# An antibody against a molybdopterin synthase subunit

The starting design is an antibody Fv directed at the molybdopterin synthase sulfur carrier subunit from Simkania.

Target: MIKQIHIIYYALLRQERGVPEETVEFEKNTVRELFNMLKALHSFRLSESQIKVAVNSKVATWDTLLSEGDSVIFIPPVAGG

Starting design: VH: QVQLQQSGPELVRPGASVKMSCKASGYTFTTYHIHWVKQRPGQALEWIGMIIFYDGKTTLNQKFRGKATLNVDKSSNTAYMQLSSLTSEDSAVYYCARLEIFRSYWGQGTTLTVSS VL: DIQMTQSPASLSASVGETVTITCRASENIDNVLTWYQQKQGKSPQLLVYNANKLAEGVPSRFSGSGSGTQFSLKINSLQPEDFGGYFCQHRENGLRTFGGGTKLEVK

Antibody residues are marked HC (heavy chain) or LC (light chain) and numbered sequentially along each chain; unmarked residues belong to the target. All structures and mutation effects are computed predictions, not measurements.

The third HC loop lies against the target's strands, making backbone hydrogen bonds to Gln4 and Thr23, while the first and second reach helix residues Arg17, Leu41 and His42. The third LC loop meets the target's amino terminus and forms salt bridges with Glu25 and Glu68.

## 1. LC valine 32 to leucine

LC Val32 only grazes Glu68. Leucine leaves predicted stability essentially unchanged, so valine stays. The longer side chain does rest against Glu68, but this apparently adds little.

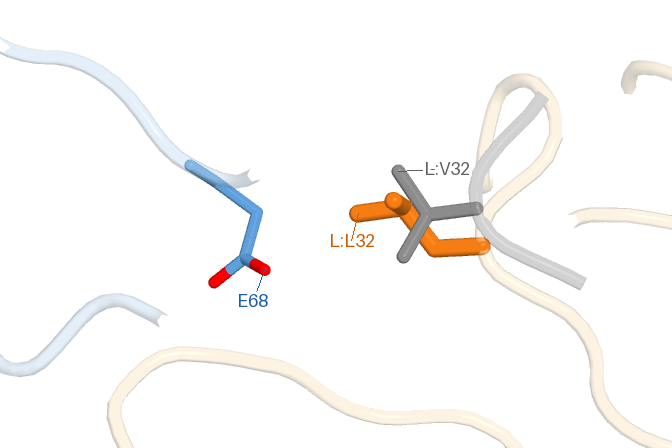
LC valine 32 to leucine beside Glu68, with the old side chain gray, the new one orange and target residues blue. Only one of the repeated predictions is pictured each time, with dashes for its possible hydrogen bonds; the text goes by what most predictions agree on, which may be fewer bonds.

## 2. LC glutamate 92 to histidine

LC Glu92 has no consistent partner on the target. Histidine is predicted to stabilize the complex, and this becomes the best design so far. The new ring lies against Met1, probably giving that nonpolar side chain a better surface than a carboxylate can.

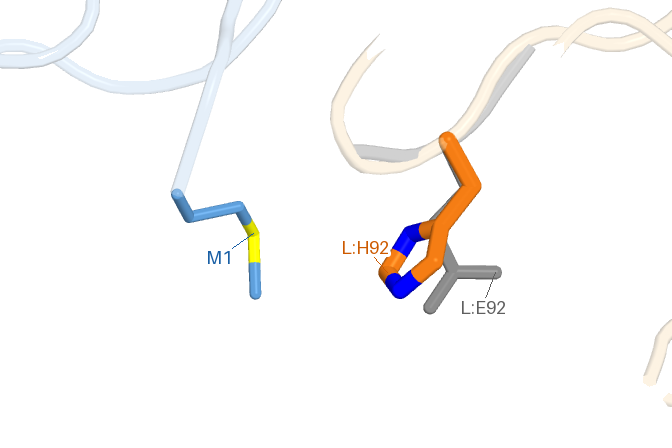
LC glutamate 92 to histidine, with target Met1.

## 3. HC tyrosine 32 to arginine

In the best design so far, HC Tyr32 hydrogen-bonds to Arg17, Glu22 and His42 and also touches Val24 and Leu41. The mutation is predicted to destabilize the complex. Arginine finds no lasting contact, and HC Arg103 loses its bond to the Glu21 backbone. A flexible cation probably substitutes poorly for a ring on this partly nonpolar patch.

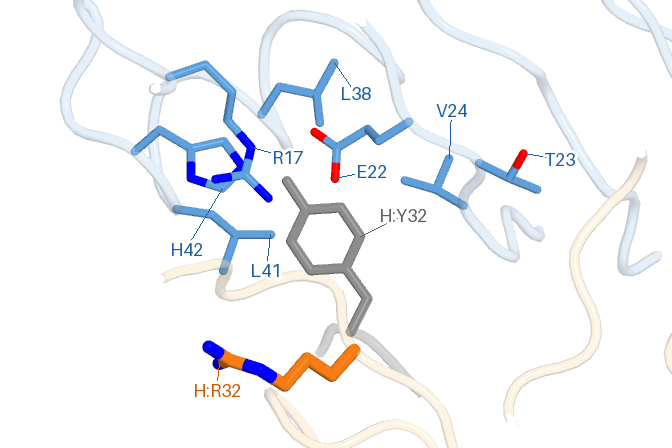
HC tyrosine 32 to arginine, with target residues including Arg17, Glu22, Val24, Leu41 and His42.

## 4. LC glycine 94 to histidine

LC Gly94 hydrogen-bonds to Ile2, backbone to backbone. Histidine is predicted to destabilize the complex greatly. The antibody can no longer be placed reliably, so contacts offer no explanation; the loop may need glycine's small size or flexibility.

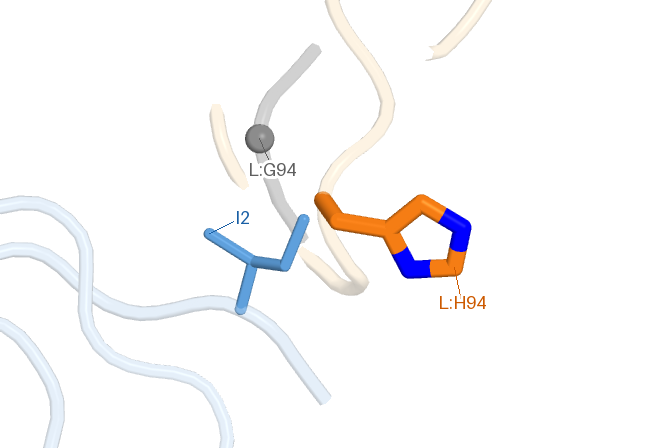
LC glycine 94 to histidine, with target Ile2.

## 5. LC arginine 91 to tryptophan

LC Arg91 lies against Gln4 and forms a salt bridge with Glu68. Strong destabilization is predicted with tryptophan. No trustworthy binding arrangement emerges, but a bulky neutral ring cannot keep the salt bridge, which is a plausible cause.

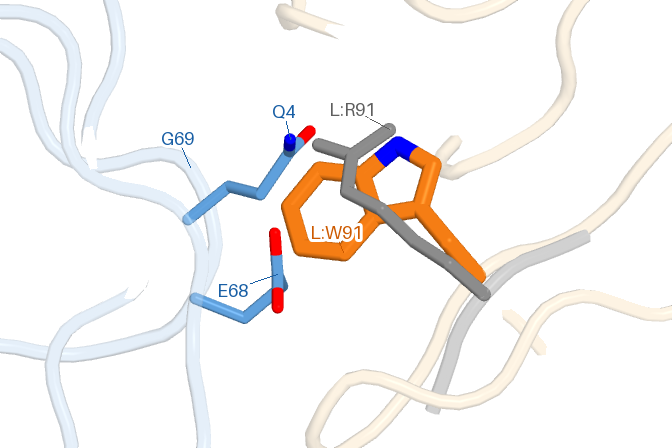
LC arginine 91 to tryptophan, laid onto the earlier pose, with target Gln4, Glu68 and Gly69.

## 6. HC leucine 99 to asparagine

HC Leu99 hydrogen-bonds to Gln4 through its backbone. Asparagine is predicted to destabilize the complex. The bond survives, leaving the result unexplained by contacts; perhaps leucine supports the loop's own shape.

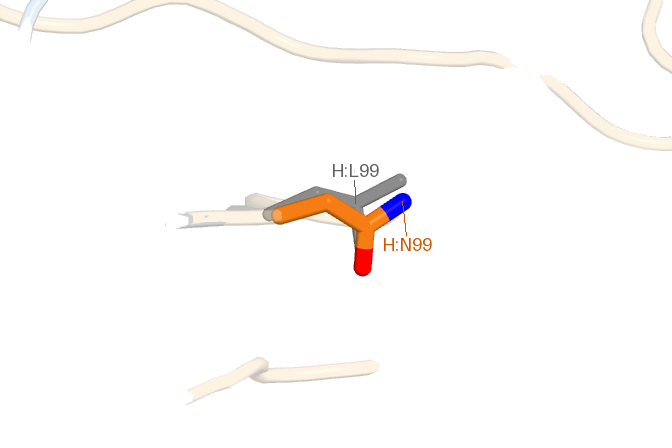
HC leucine 99 to asparagine, with no target residue near enough to draw.

## 7. HC isoleucine 101 to leucine

HC Ile101 nestles among Gln4, His6 and Thr23, with a backbone hydrogen bond to Thr23. Its isomer is predicted to destabilize the complex sharply. Leucine makes backbone bonds to Gln4 and Thr23 but loses His6, while HC Tyr32 loses its bond to Arg17. Isoleucine's branching seems to fit these strands better.

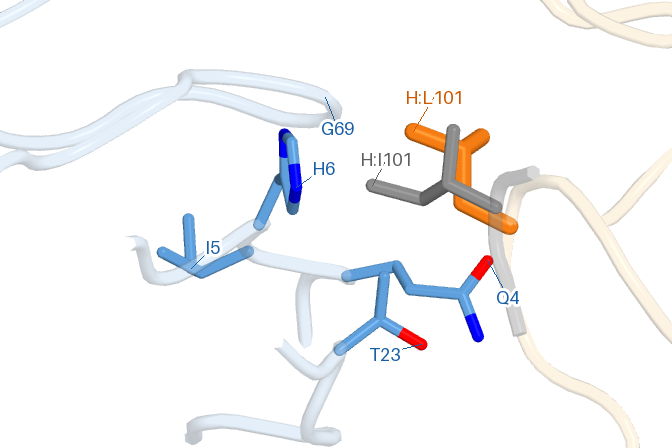
HC isoleucine 101 to leucine, with target Gln4, Ile5, His6, Thr23 and Gly69.

## 8. HC glutamate 100 to aspartate

HC Glu100 touches Thr23 and hydrogen-bonds to its backbone. Shortening the side chain is predicted to destabilize the complex. Aspartate still touches Thr23 but loses the bond, presumably for lack of reach. The bond from HC Arg103 to Glu21 also disappears.

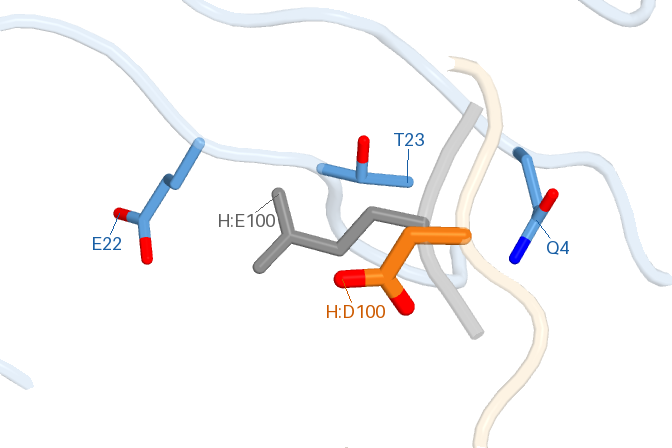
HC glutamate 100 to aspartate, with target Gln4, Glu22 and Thr23.

## 9. LC arginine 96 to glutamate

LC Arg96 forms a salt bridge with Glu25. Reversing its charge is predicted to destabilize the complex severely. The antibody sits differently, and the new glutamate has no settled target contact. Repulsion from Glu25 is the likely reason.

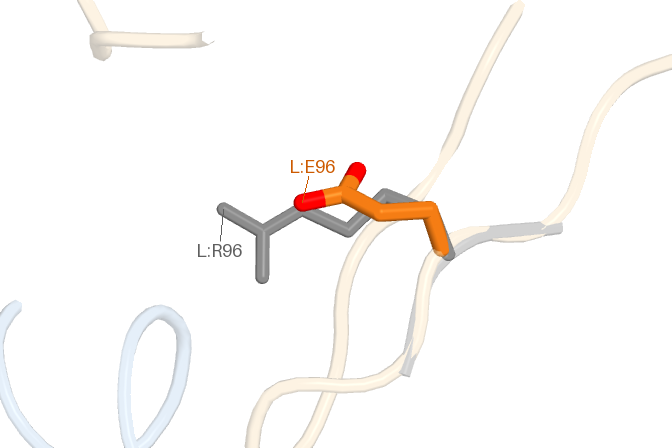
LC arginine 96 to glutamate, with the old binder laid onto the new pose and no target residue near enough to draw.

## 10. LC asparagine 93 to phenylalanine

LC Asn93 touches Met1 and hydrogen-bonds to the Ile2 backbone. The predicted complex is far less stable with phenylalanine. The ring touches Met1, Ile2, Lys3 and Glu68, but the hydrogen bond is gone, as is the packing of LC Arg91 against Glu68 and LC His92 against Met1. Broader contact apparently cannot repay those losses.

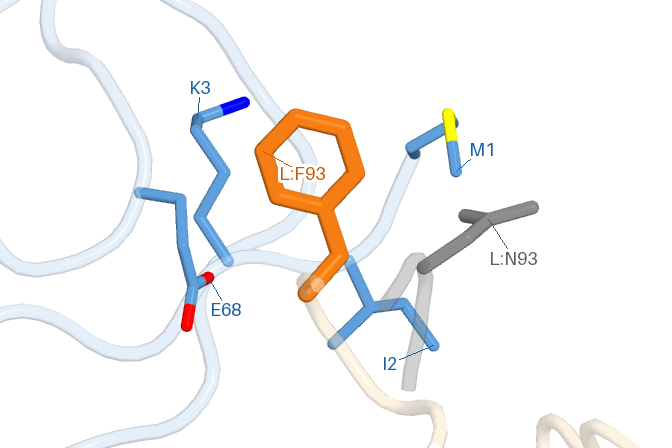
LC asparagine 93 to phenylalanine, with target Met1, Ile2, Lys3 and Glu68.

## 11. LC glycine 94 to phenylalanine

This mutation returns to the glycine that pairs with the Ile2 backbone. Phenylalanine is predicted to destabilize the complex greatly. As with histidine, the antibody's placement is uncertain, suggesting that this position cannot accommodate a ring.

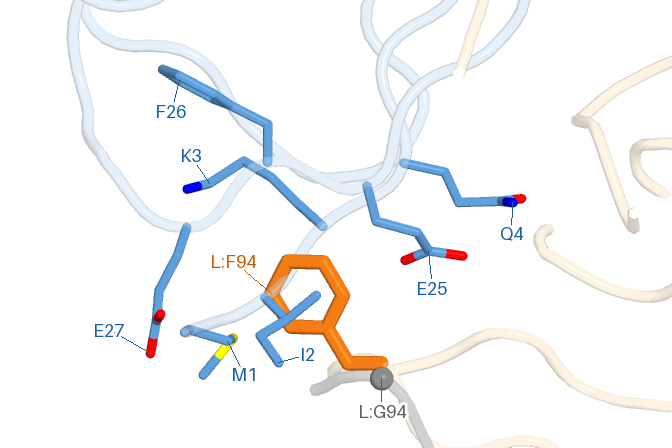
LC glycine 94 to phenylalanine, laid onto the earlier pose, with target Met1 through Gln4 and Glu25 through Glu27.

## 12. LC histidine 92 to serine

LC His92 rests against Met1. Serine brings a large predicted destabilization. It scarcely reaches Met1, and HC contacts with Ile2 and Glu21 are lost too. Histidine's advantage therefore probably involves its ring, beyond simply removing the original negative charge.

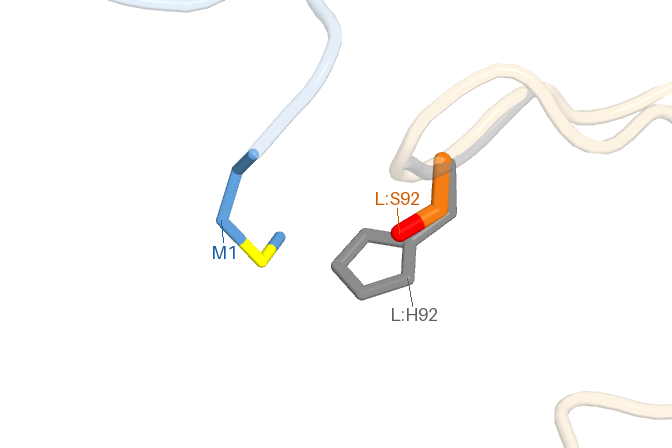
LC histidine 92 to serine, with target Met1.

## 13. LC valine 32 to lysine

In the best design so far, LC Val32 sits against Glu68. Lysine is predicted to destabilize the complex strongly. It touches Glu68 without forming a salt bridge, and HC Tyr32 loses its bonds to Arg17 and Glu22. The local contacts do not explain so large an effect.

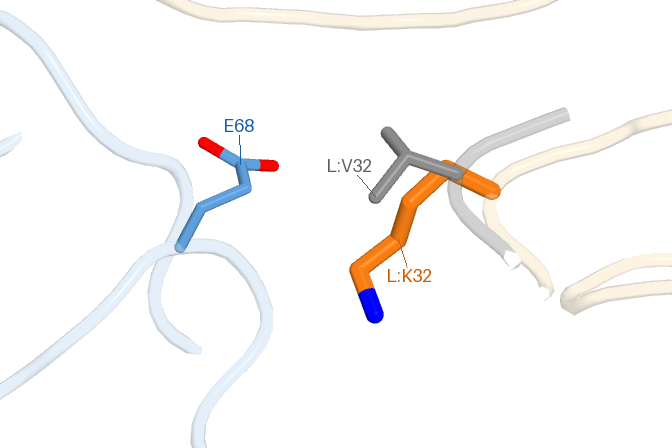
LC valine 32 to lysine, with target Glu68.

## 14. HC methionine 50 to tryptophan

HC Met50 touches both Ile2 and Glu25. Here tryptophan is predicted to destabilize the complex. It keeps only the Ile2 contact, perhaps because a rigid ring cannot follow the surface as methionine does.

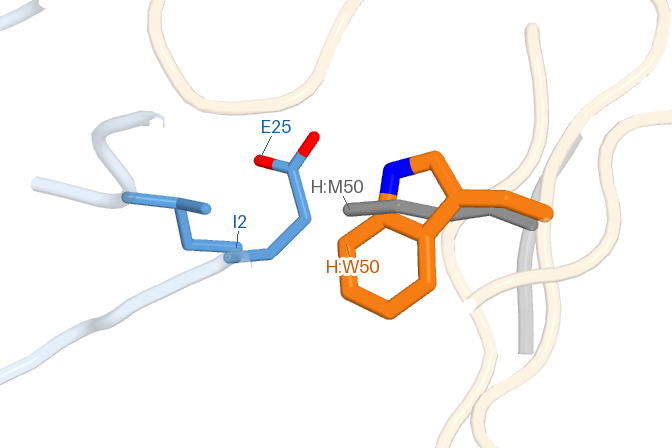
HC methionine 50 to tryptophan, with target Ile2 and Glu25.

## 15. HC aspartate 55 to leucine

HC Asp55 makes no persistent target contact. Leucine is predicted to stabilize the complex and joins LC His92 in the best design so far. It lies against Glu27, and hydrogen bonds appear from HC Thr31 to Arg17, HC Tyr54 to the Glu25 backbone and HC Glu100 to Thr23, though some packing elsewhere is lost. Removing a negative charge near Glu25 and Glu27 may help alongside the new contact.

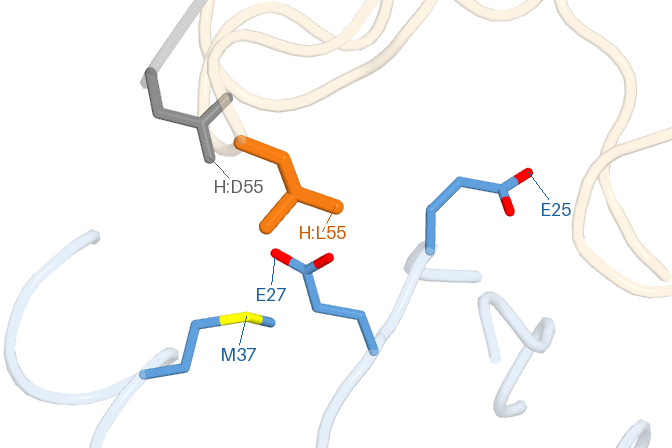
HC aspartate 55 to leucine, with target Glu25, Glu27 and Met37.

## 16. HC phenylalanine 102 to arginine

HC Phe102 lies across His6, Glu21 and Glu22. The change is predicted to destabilize the complex. Arginine gains a hydrogen bond to His6 and a salt bridge with Glu21, but HC Glu100 and HC Ile101 lose their bonds to Thr23. The new pairing may pull the loop out of position.

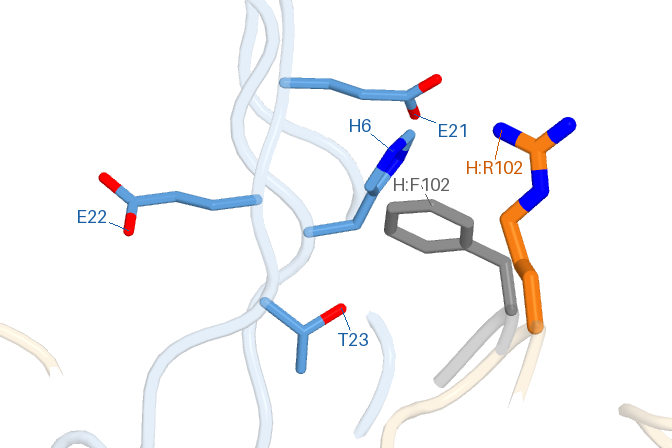
HC phenylalanine 102 to arginine, with target His6, Glu21, Glu22 and Thr23.

## What this target wants from a binder

Design 15 is the best overall, combining LC glutamate 92 to histidine with HC aspartate 55 to leucine. Its complex is predicted to be far more stable than the starting one.

Final design: VH: QVQLQQSGPELVRPGASVKMSCKASGYTFTTYHIHWVKQRPGQALEWIGMIIFYLGKTTLNQKFRGKATLNVDKSSNTAYMQLSSLTSEDSAVYYCARLEIFRSYWGQGTTLTVSS VL: DIQMTQSPASLSASVGETVTITCRASENIDNVLTWYQQKQGKSPQLLVYNANKLAEGVPSRFSGSGSGTQFSLKINSLQPEDFGGYFCQHRHNGLRTFGGGTKLEVK

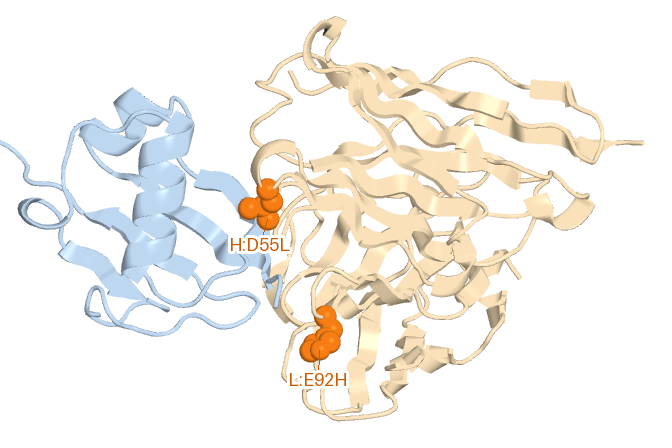
The final complex, with the target pale blue, the binder pale orange and the mutated side chains as orange spheres.

Along the target's strands, the predictions favor a precisely shaped third HC loop: leucine at HC 99, glutamate's reach at HC 100, isoleucine's branching at HC 101 and an aromatic ring at HC 102. Nearby, they prefer tyrosine at HC 32 and flexible methionine at HC 50. At the target's amino terminus, they favor LC His92 against Met1, with LC Asn93 and LC Gly94 bonding to the Ile2 backbone.

Acidic Glu68 and Glu25 are best met by LC Arg91 and LC Arg96, and Glu27 by nonpolar HC Leu55 beside the salt bridge from HC Lys57, which is never varied. The predictions disfavor acidic side chains facing Glu25 and Glu27, bulky rings at LC 91, 93 and 94, and added positive charges at HC 32, HC 102 or LC 32, even with a target glutamate close by.